Q: The target is a YfdX family protein from Methylococcales: MLTLWSKNMKNSKLKTKMALSASVMSCVLALPLTATATAEGVKSSLSITNKGSTVNNAATNAHKTKINTRKQIVKEAADAAKATQTALIALNNEQPKQAVAALQVASGNLHLLLARDPSLAMLPIDYQVQIIEGVDDLKTIKILEEELDDLVDDNYYQAARPIMDSLVDEIRVTTVYLPLATYPAAIDATAPLIDAGKFDEAKQILYAALDTFVMDEEITPLSIIRAEDKLSEAFQIEHKGDLSKQETKDKISNLVYAANENIKVAEALGYGTEDDFEALYDSMDALKKSIGTAGFKGEWAKVKKTLSAFKNKVVHPRG

The starting minibinder is: MLTWQEHYSIFQKKQSKIRQAFQRLEELMSSRELKEEQEEVEDEMFEQLLKFYKEYRKKRRRRR

Backbone model:
């Protein structure tokens, strides 16, 4: 009884799932690489998440503050996204007049923005800042990556999930954009459908419009921030310390070593290409050789420039 | 060439999009079946990501 009844229930539920999943699987299987945002992004959401909250040093906080300096959203675009949700809710509540009123506001706001500046293509409507602390020890990273490979080889994919989550160690800034090339036309198409009583078709277009939002991510590896902090400390000691003392040179050498170990962590976690890290290691080797010489400041400046170039490349991932 | 973290970021963006689509469907028809469907879709996406990860790591090891 239970086995047969359970199979019959699952088969019926599977047919329902296949109908719903056909729409959603079309999103997954045919997807361009796009991000989706919520219309609740009308308010600027500065959400900072500290997993474990053990990393709270001056360098991390300073970088977080730079990122938190004023991400601007376009209020009219954020309001249009909210009005789309308002219209959808109104249609679900059998209130088509309220739906059309909300859509007229959204359409008017977006068309006015285009008239004022026709070059607008992607309008920021929300952003979020996250600190994601993961594993920062090279030996542990290597062990976890080997364990992940073993789990995948054995088809234990869901057991691998917590391992994959732990291999992320970054500050992530997510910006949500409304695409002006397509969004106003989608909104404009729904009013005639609502007027004709075609509410399900109108809802489908509004759902599709909300799915066209683009997420962009700016990523800064935490271990690169830690490396910069170590190098800044090394520079301060070289600048103010007594270089005739071996103790002073040893302190600088230890900090340069610690910075290099943090760069290795960023590489092990997969934050750059081999060429990216070759450039970093070459500049770090030159810096290490310059300890205690007049050339240290010059090599330190080159490392700083190379790290900044690296961060700019990682901050704007292709795709 | 994308780095691994860029590939993982793209996966997370797709996952966020799927979660939002299911959230909107849930507002129309909240049900246990819909939640189970969401979990199956997300699990399949993650399995595809991990199969790609394995091939990605193989390629890096072979290329010098």
């Amino acid at each position: 009884m239970l086995t047969l009844w359970s199979k019959n229930m699952k088969n019926s539920k599977l047919k329902t799932k296949m109908a719903l999943s056909a729409s959603v699987m079309s999103c997954v299987l045919a997807l361009p690489l796009t991000a989706t945002a919520t219309a609740e992004g009308v308010k600027s959401s500065l959400s900072i998440t500290n997993k474990g909250s053990t990393v709270n040093n001056a360098a991390t906080n300073a970088h977080k503050t730079k990122i938190n300096t004023r991400k601007q959203i376009v209020k009219e675009a954020a309001d249009a996204a909210k009005a789309t949700q308002t219209a959808l809710i109104a249609l679900n509540n059998e209130q088509p007049k309220q739906a059309v009123a909300a859509l007229q506001v959204a359409s008017g706001n977006l068309h006015l923005l285009l008239a004022r500046d026709p070059s607008l293509a992607m309008l920021p409507i929300d952003y979020q800042v996250q600190i994601i602390e993961g594993v920062d020890d090279l030996k542990t990273i290597k062990i976890l990556e080997e364990e992940l490979d073993d789990l995948v080889d054995d088809n234990y994919y869901q057991a691998a999930r917590p391992i994959m989550d732990s291999l992320v160690d970054e500050i992530r800034v997510t910006t949500v954009y409304l695409p002006l090339a397509t969004y106003p036309a989608a909104i404009d198409a729904t009013a005639p459908l609502i007027d004709a009583g075609k509410f399900d078709e109108a809802k489908q277009i509004l759902y599709a419009a909300l799915d066209t939002f683009v997420m962009d991510e700016e990523i800064t590896p935490l271990s690169i921030i830690r490396a910069e902090d170590k190098l800044s400390e090394a520079f301060q000691i070289e600048h103010k310390g007594d270089l005739s003392k071996q103790e002073t040179k040893d302190k600088i050498s230890n900090l340069v070593y610690a910075a290099n170990e943090n760069i290795k962590v960023a590489e092990a976690l997969g934050y750059g290409t081999e060429d990216d890290f070759e450039a970093l290691y070459d500049s770090m080797d030159a810096l290490k050789k310059s300890i205690g010489t007049a050339g240290f400041k010059g090599e330190w400046a080159k490392v700083k420039k190379t790290l900044s170039a690296f961060k700019n490349k990682v901050v704007h991932p292709r795709g | 060439m994308l780095t691994w973290q860029e590939h993982y970021s793209i996966f997370q963006k797709k996952q966020s999009k799927i979660r939002q689509a299911f959230q909107r469907l849930e507002e129309l028809m909240s049900s246990r079946e819909l939640k189970e469907e969401q979990e199956e879709v997300e699990d399949e996406m993650f399995e595809q990501l991990l199969k790609f990860y394995k091939e990605y790591r193989k390629k890096r090891r072979r290329r010098r």

A: All structures here, and all verdicts on binding, are computed rather than measured.

Q: The first trial changes binder Glu37 to Leu. In helix 2, the glutamate hydrogen-bonds to target Ser21. Does the substitution weaken binding?

A: No, predicted binding strengthens greatly, and this becomes the parent, the design to beat. Leu37 makes no steady contact, but the binder shifts, and its Tyr8 engages target Arg161 while its Asp43 and Phe46 let go. These contacts don't explain the gain.

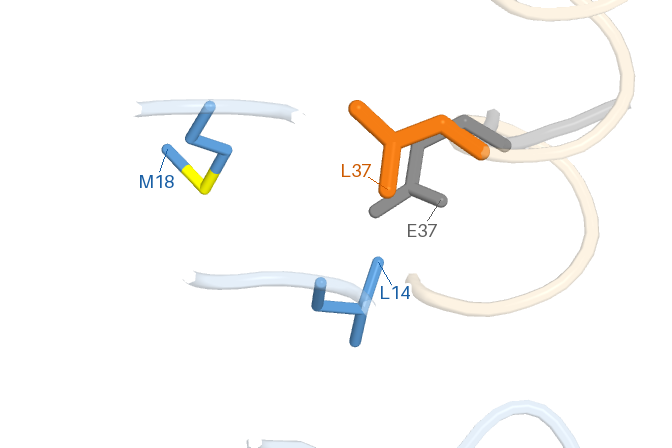
Glu37 to Leu near target Leu14 and Met18, with the old side chain gray, the new orange and target residues blue. The close-ups each come from a single predicted structure, whose polar contacts are dashed; the description keeps to bonds found in a majority of the models.

Q: Binder Tyr53, in helix 2, rests against target Leu148 and Val152 and hydrogen-bonds to Asp149. Is Tyr53 to Ala likely to make the binder stickier?

A: No, it is predicted to be far less sticky, with no reliable placement. Alanine is probably too short to reach those residues.

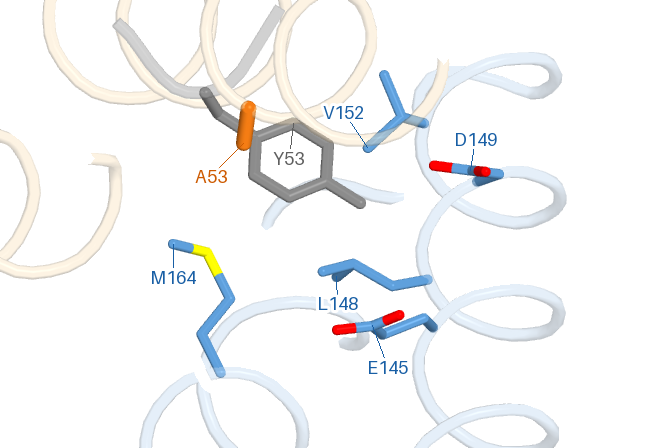
Tyr53 to Ala, with target Leu148, Asp149 and Val152.

Q: Now take Gln20 to Lys with Arg57 to Leu. Binder Gln20 grazes target residues 34–36, while Arg57 touches Asp149 and salt-bridges to Asp153. Is affinity gained or lost?

A: Predicted affinity drops sharply, and the binding mode is uncertain. The lost charge pair may matter, but neither substitution is isolated.

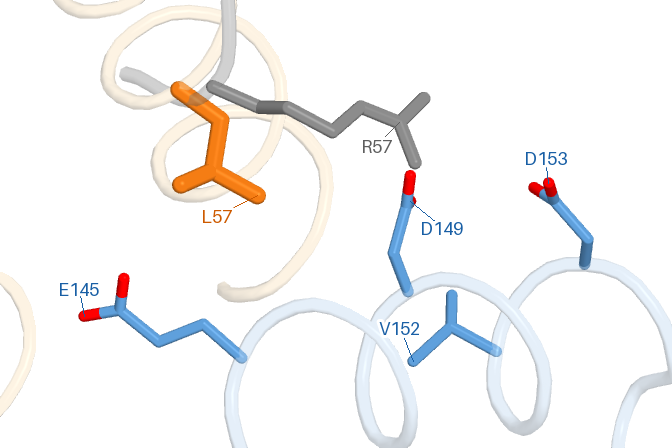
Arg57 to Leu, with target Asp149 and Asp153.

Q: Is binding preserved, improved or reduced when Gln20 to Lys accompanies Tyr53 to Arg, replacing the tyrosine against target Leu148, Asp149 and Val152?

A: Improved, the predictions say, and both enter the parent. Lys20 has no steady partner. Arg53 salt-bridges to target Glu145 and lies against Leu148 and Met164, while a shift restores binder Asp43's bridge to Arg161. A long, positive side chain plausibly suits this partly greasy, partly acidic patch, though the credit cannot be divided.

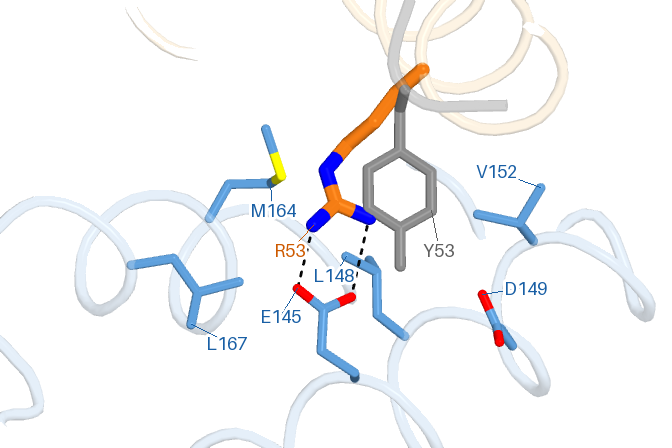
Tyr53 to Arg, with target Glu145, Leu148 and Met164.

Q: Binder Phe46, in helix 2, nestles among target Tyr157, Ala160, Arg161 and Met164, and loop residue Arg64 pairs with target Glu267. How does Phe46 to Lys with Arg64 to Leu compare with the parent?

A: It is predicted to fall far short, with no dependable pose. Burying a charge is probably costly, although a salt bridge is removed too.

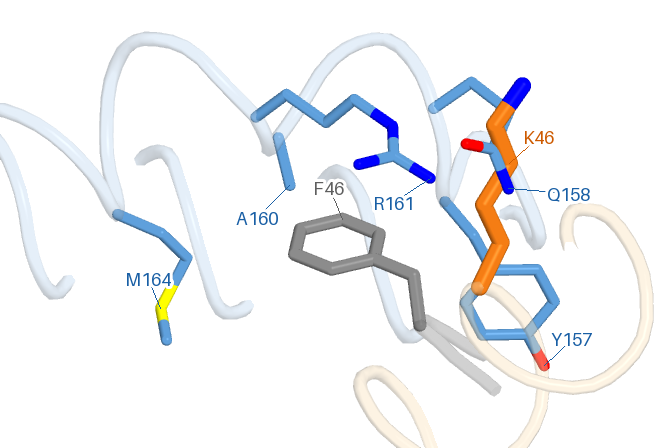
Phe46 to Lys on the parent's pose, with target Tyr157, Ala160, Arg161 and Met164.

Q: Binder Leu2, in a loop, has no lasting contact, and Leu49, in helix 2, only brushes target Met164. Does Leu2 to Ala with Leu49 to Val weaken binding?

A: Yes, severely in the prediction, which finds no convincing complex. The contacts offer little explanation, though valine may destabilize the helix.

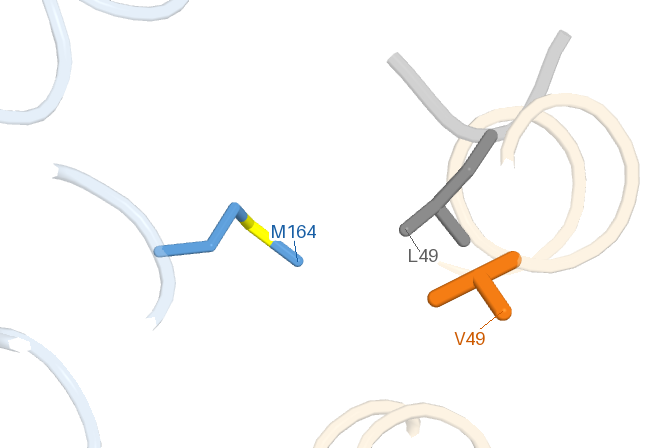
Leu49 to Val, with target Met164.

Q: Is Ala21 to His with Leu50 to Arg likely to make it stickier? Binder Ala21 has no steady contact, while Leu50 sits against target Val152, Tyr157, Ala160 and Met164.

A: No, it is expected to be much less sticky, with no clear placement. A charge in that hydrophobic patch is the likelier cause, but His21 may contribute.

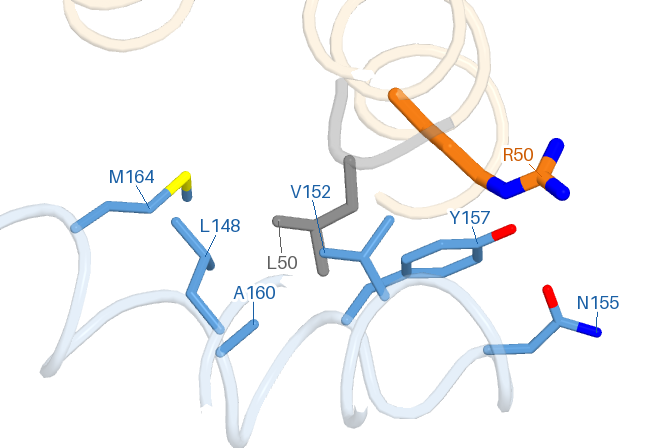
Leu50 to Arg, with target Val152, Tyr157, Ala160 and Met164.

Q: Binder Gln5, in helix 1, hydrogen-bonds to the target backbone at Leu167, Leu269 and Gly270, and Arg57 now pairs with Glu145. Tell me whether Gln5 to Asn with Arg57 to Asn gains or loses affinity.

A: It loses much of its predicted affinity, and the pose is unreliable. The shorter Asn5 may not reach the backbone, though the substitutions are not separated.

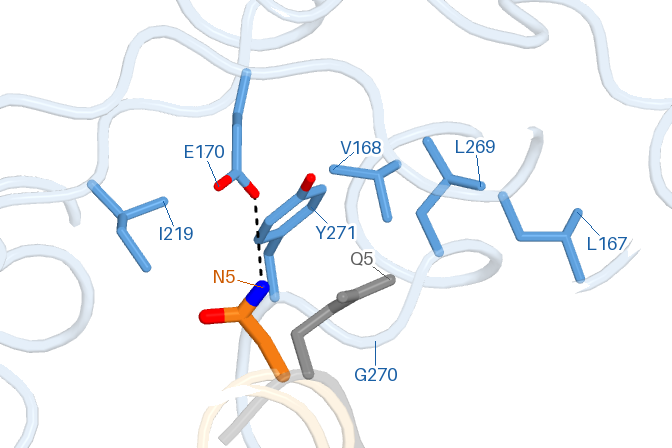
Gln5 to Asn, with target Leu167, Leu269 and Gly270.

Q: Binder Arg24, in helix 1, leans on target Tyr207 and salt-bridges to Asp211. Is binding preserved, improved or reduced following Arg24 to Ile?

A: Predicted binding is reduced. Ile24 holds no steady contact, presumably lacking the necessary reach and charge.

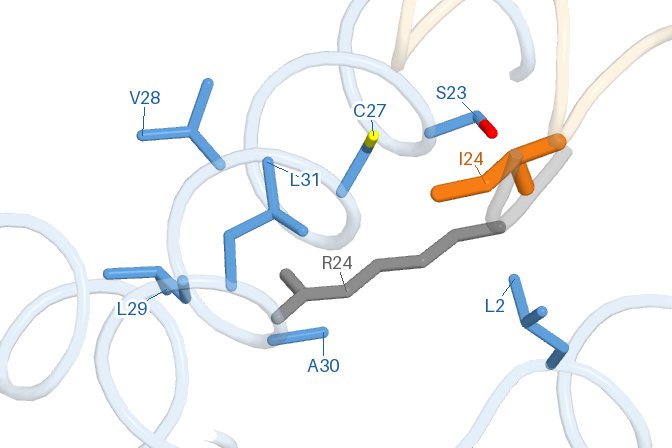
Arg24 to Ile, with target Ser23, Cys27 and Val28.

Q: How does Phe46 to Leu, replacing the ring among target Tyr157, Ala160, Arg161 and Met164, compare with the parent?

A: It falls well below in predicted affinity. The binder shifts, and Leu46 touches target Tyr157, Gln158 and Arg161 but misses Ala160 and Met164. Hydrophobicity alone seems insufficient.

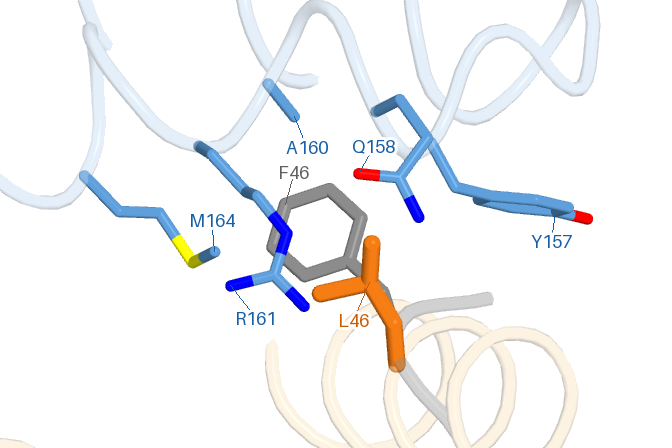
Phe46 to Leu, with target residues 157, 158, 160, 161 and 164.

Q: Does Arg57 to Leu alone, removing the salt bridge to target Glu145, weaken binding?

A: No, predicted binding looks unaffected, and the parent stays. The pose shifts and Leu57 has no lasting contact. The bridge seems dispensable here, perhaps because binder Arg53, absent when Leu57 was tried earlier, also serves this acidic patch.

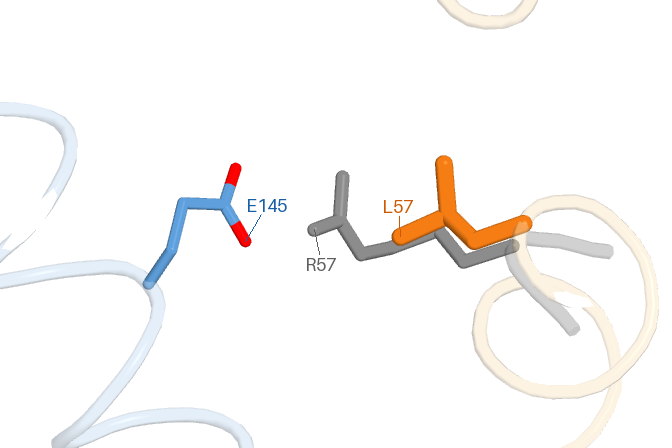
Arg57 to Leu, with target Glu145.

Q: Binder Ile10, in helix 1, has no steady target contact. Is Ile10 to Ser likely to make the binder stickier?

A: No, the prediction is far less sticky. The pose moves, and Ser10 also lacks a partner. Contacts don't account for this, but serine may weaken the helix.

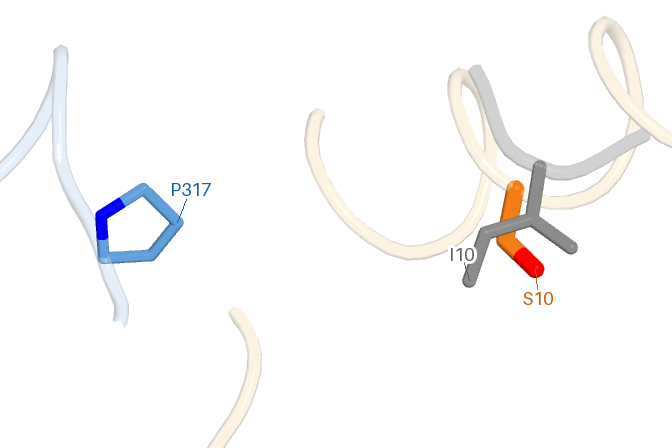
Ile10 to Ser, with target Pro317.

Q: Does Phe46 to Met, again at the site around target Ala160 and Met164, gain or lose affinity?

A: It loses heavily in the prediction. Met46 keeps target Tyr157, Arg161 and Met164 but not Ala160, and binder Glu42 replaces Asp43 in bridging to Arg161 as the pose shifts. Together with Leu46, this suggests the site prefers a broad, rigid ring.

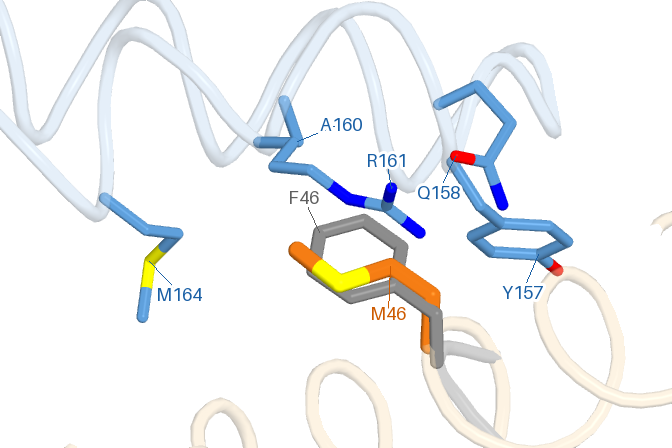
Phe46 to Met, with target Tyr157, Ala160, Arg161 and Met164.

Q: Binder Glu6 touches target His316, and Glu47 rests on Tyr157. Is binding preserved, improved or reduced following Glu6 to Met with Glu47 to Lys?

A: Greatly reduced, as modelled. Met6 meets target Val314 and Pro317, Lys47 stays on Tyr157, and binder Asp43 loses a backbone hydrogen bond with Gln158. Lys47 might be repelled by target Arg161, but the cause is unresolved.

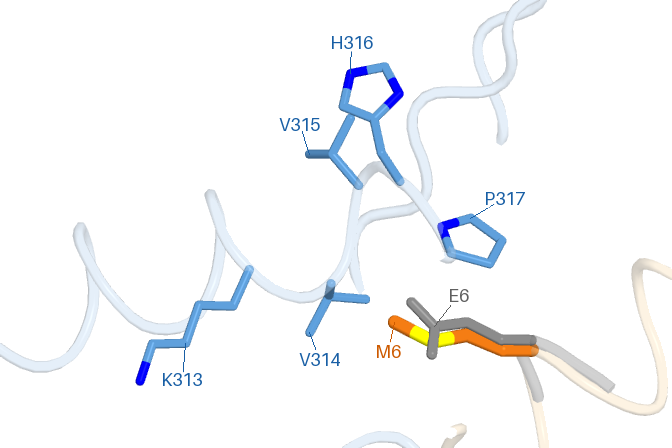
Glu6 to Met, with target Val314, His316 and Pro317.

Q: Binder Ser16, in helix 1, has no lasting contact. How does Ser16 to Trp compare with the parent?

A: It outperforms the parent in predicted affinity and is kept. Trp16 settles against target Val176, Phe213 and Met215, probably covering hydrophobic surface that serine could not reach. The binder shifts, its Lys13 pairing with target Asp216 and its Lys17 bonding to the Asp211 backbone.

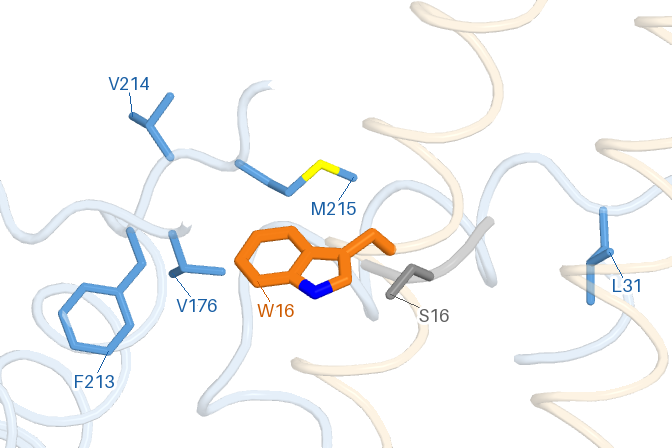
Ser16 to Trp, with target Val176, Phe213 and Met215.

Q: Which design is best overall?

A: The one carrying Ser16 to Trp, Gln20 to Lys, Glu37 to Leu and Tyr53 to Arg. It is predicted to bind far better than the start, with a confidently modelled interface in which Leu37 now touches target Trp5 and Met18. Its sequence is: MLTWQEHYSIFQKKQWKIRKAFQRLEELMSSRELKELQEEVEDEMFEQLLKFRKEYRKKRRRRR

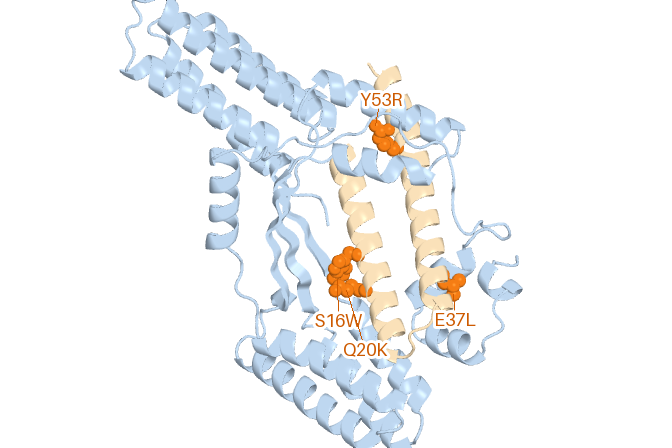
The final complex, target pale blue and binder pale orange, with changed side chains as orange spheres.

Q: What does this target want from a binder?

A: The predictions favor aromatic rings at binder positions 16, against target Phe213 and Met215, and 46, against Ala160 and Met164. They favor leucine over glutamate at 37, arginine at 24 for target Asp211, and a long side chain at 53, such as arginine facing Glu145 and Asp149. Paired substitutions suggest, less firmly, keeping binder Leu50 hydrophobic and Gln5 long enough to reach the target backbone.

The predictions argue against leucine or methionine at 46, alanine at 53 and probably charges in the hydrophobic patch. They also caution against treating residues without target contacts, such as binder Ile10, as free to change.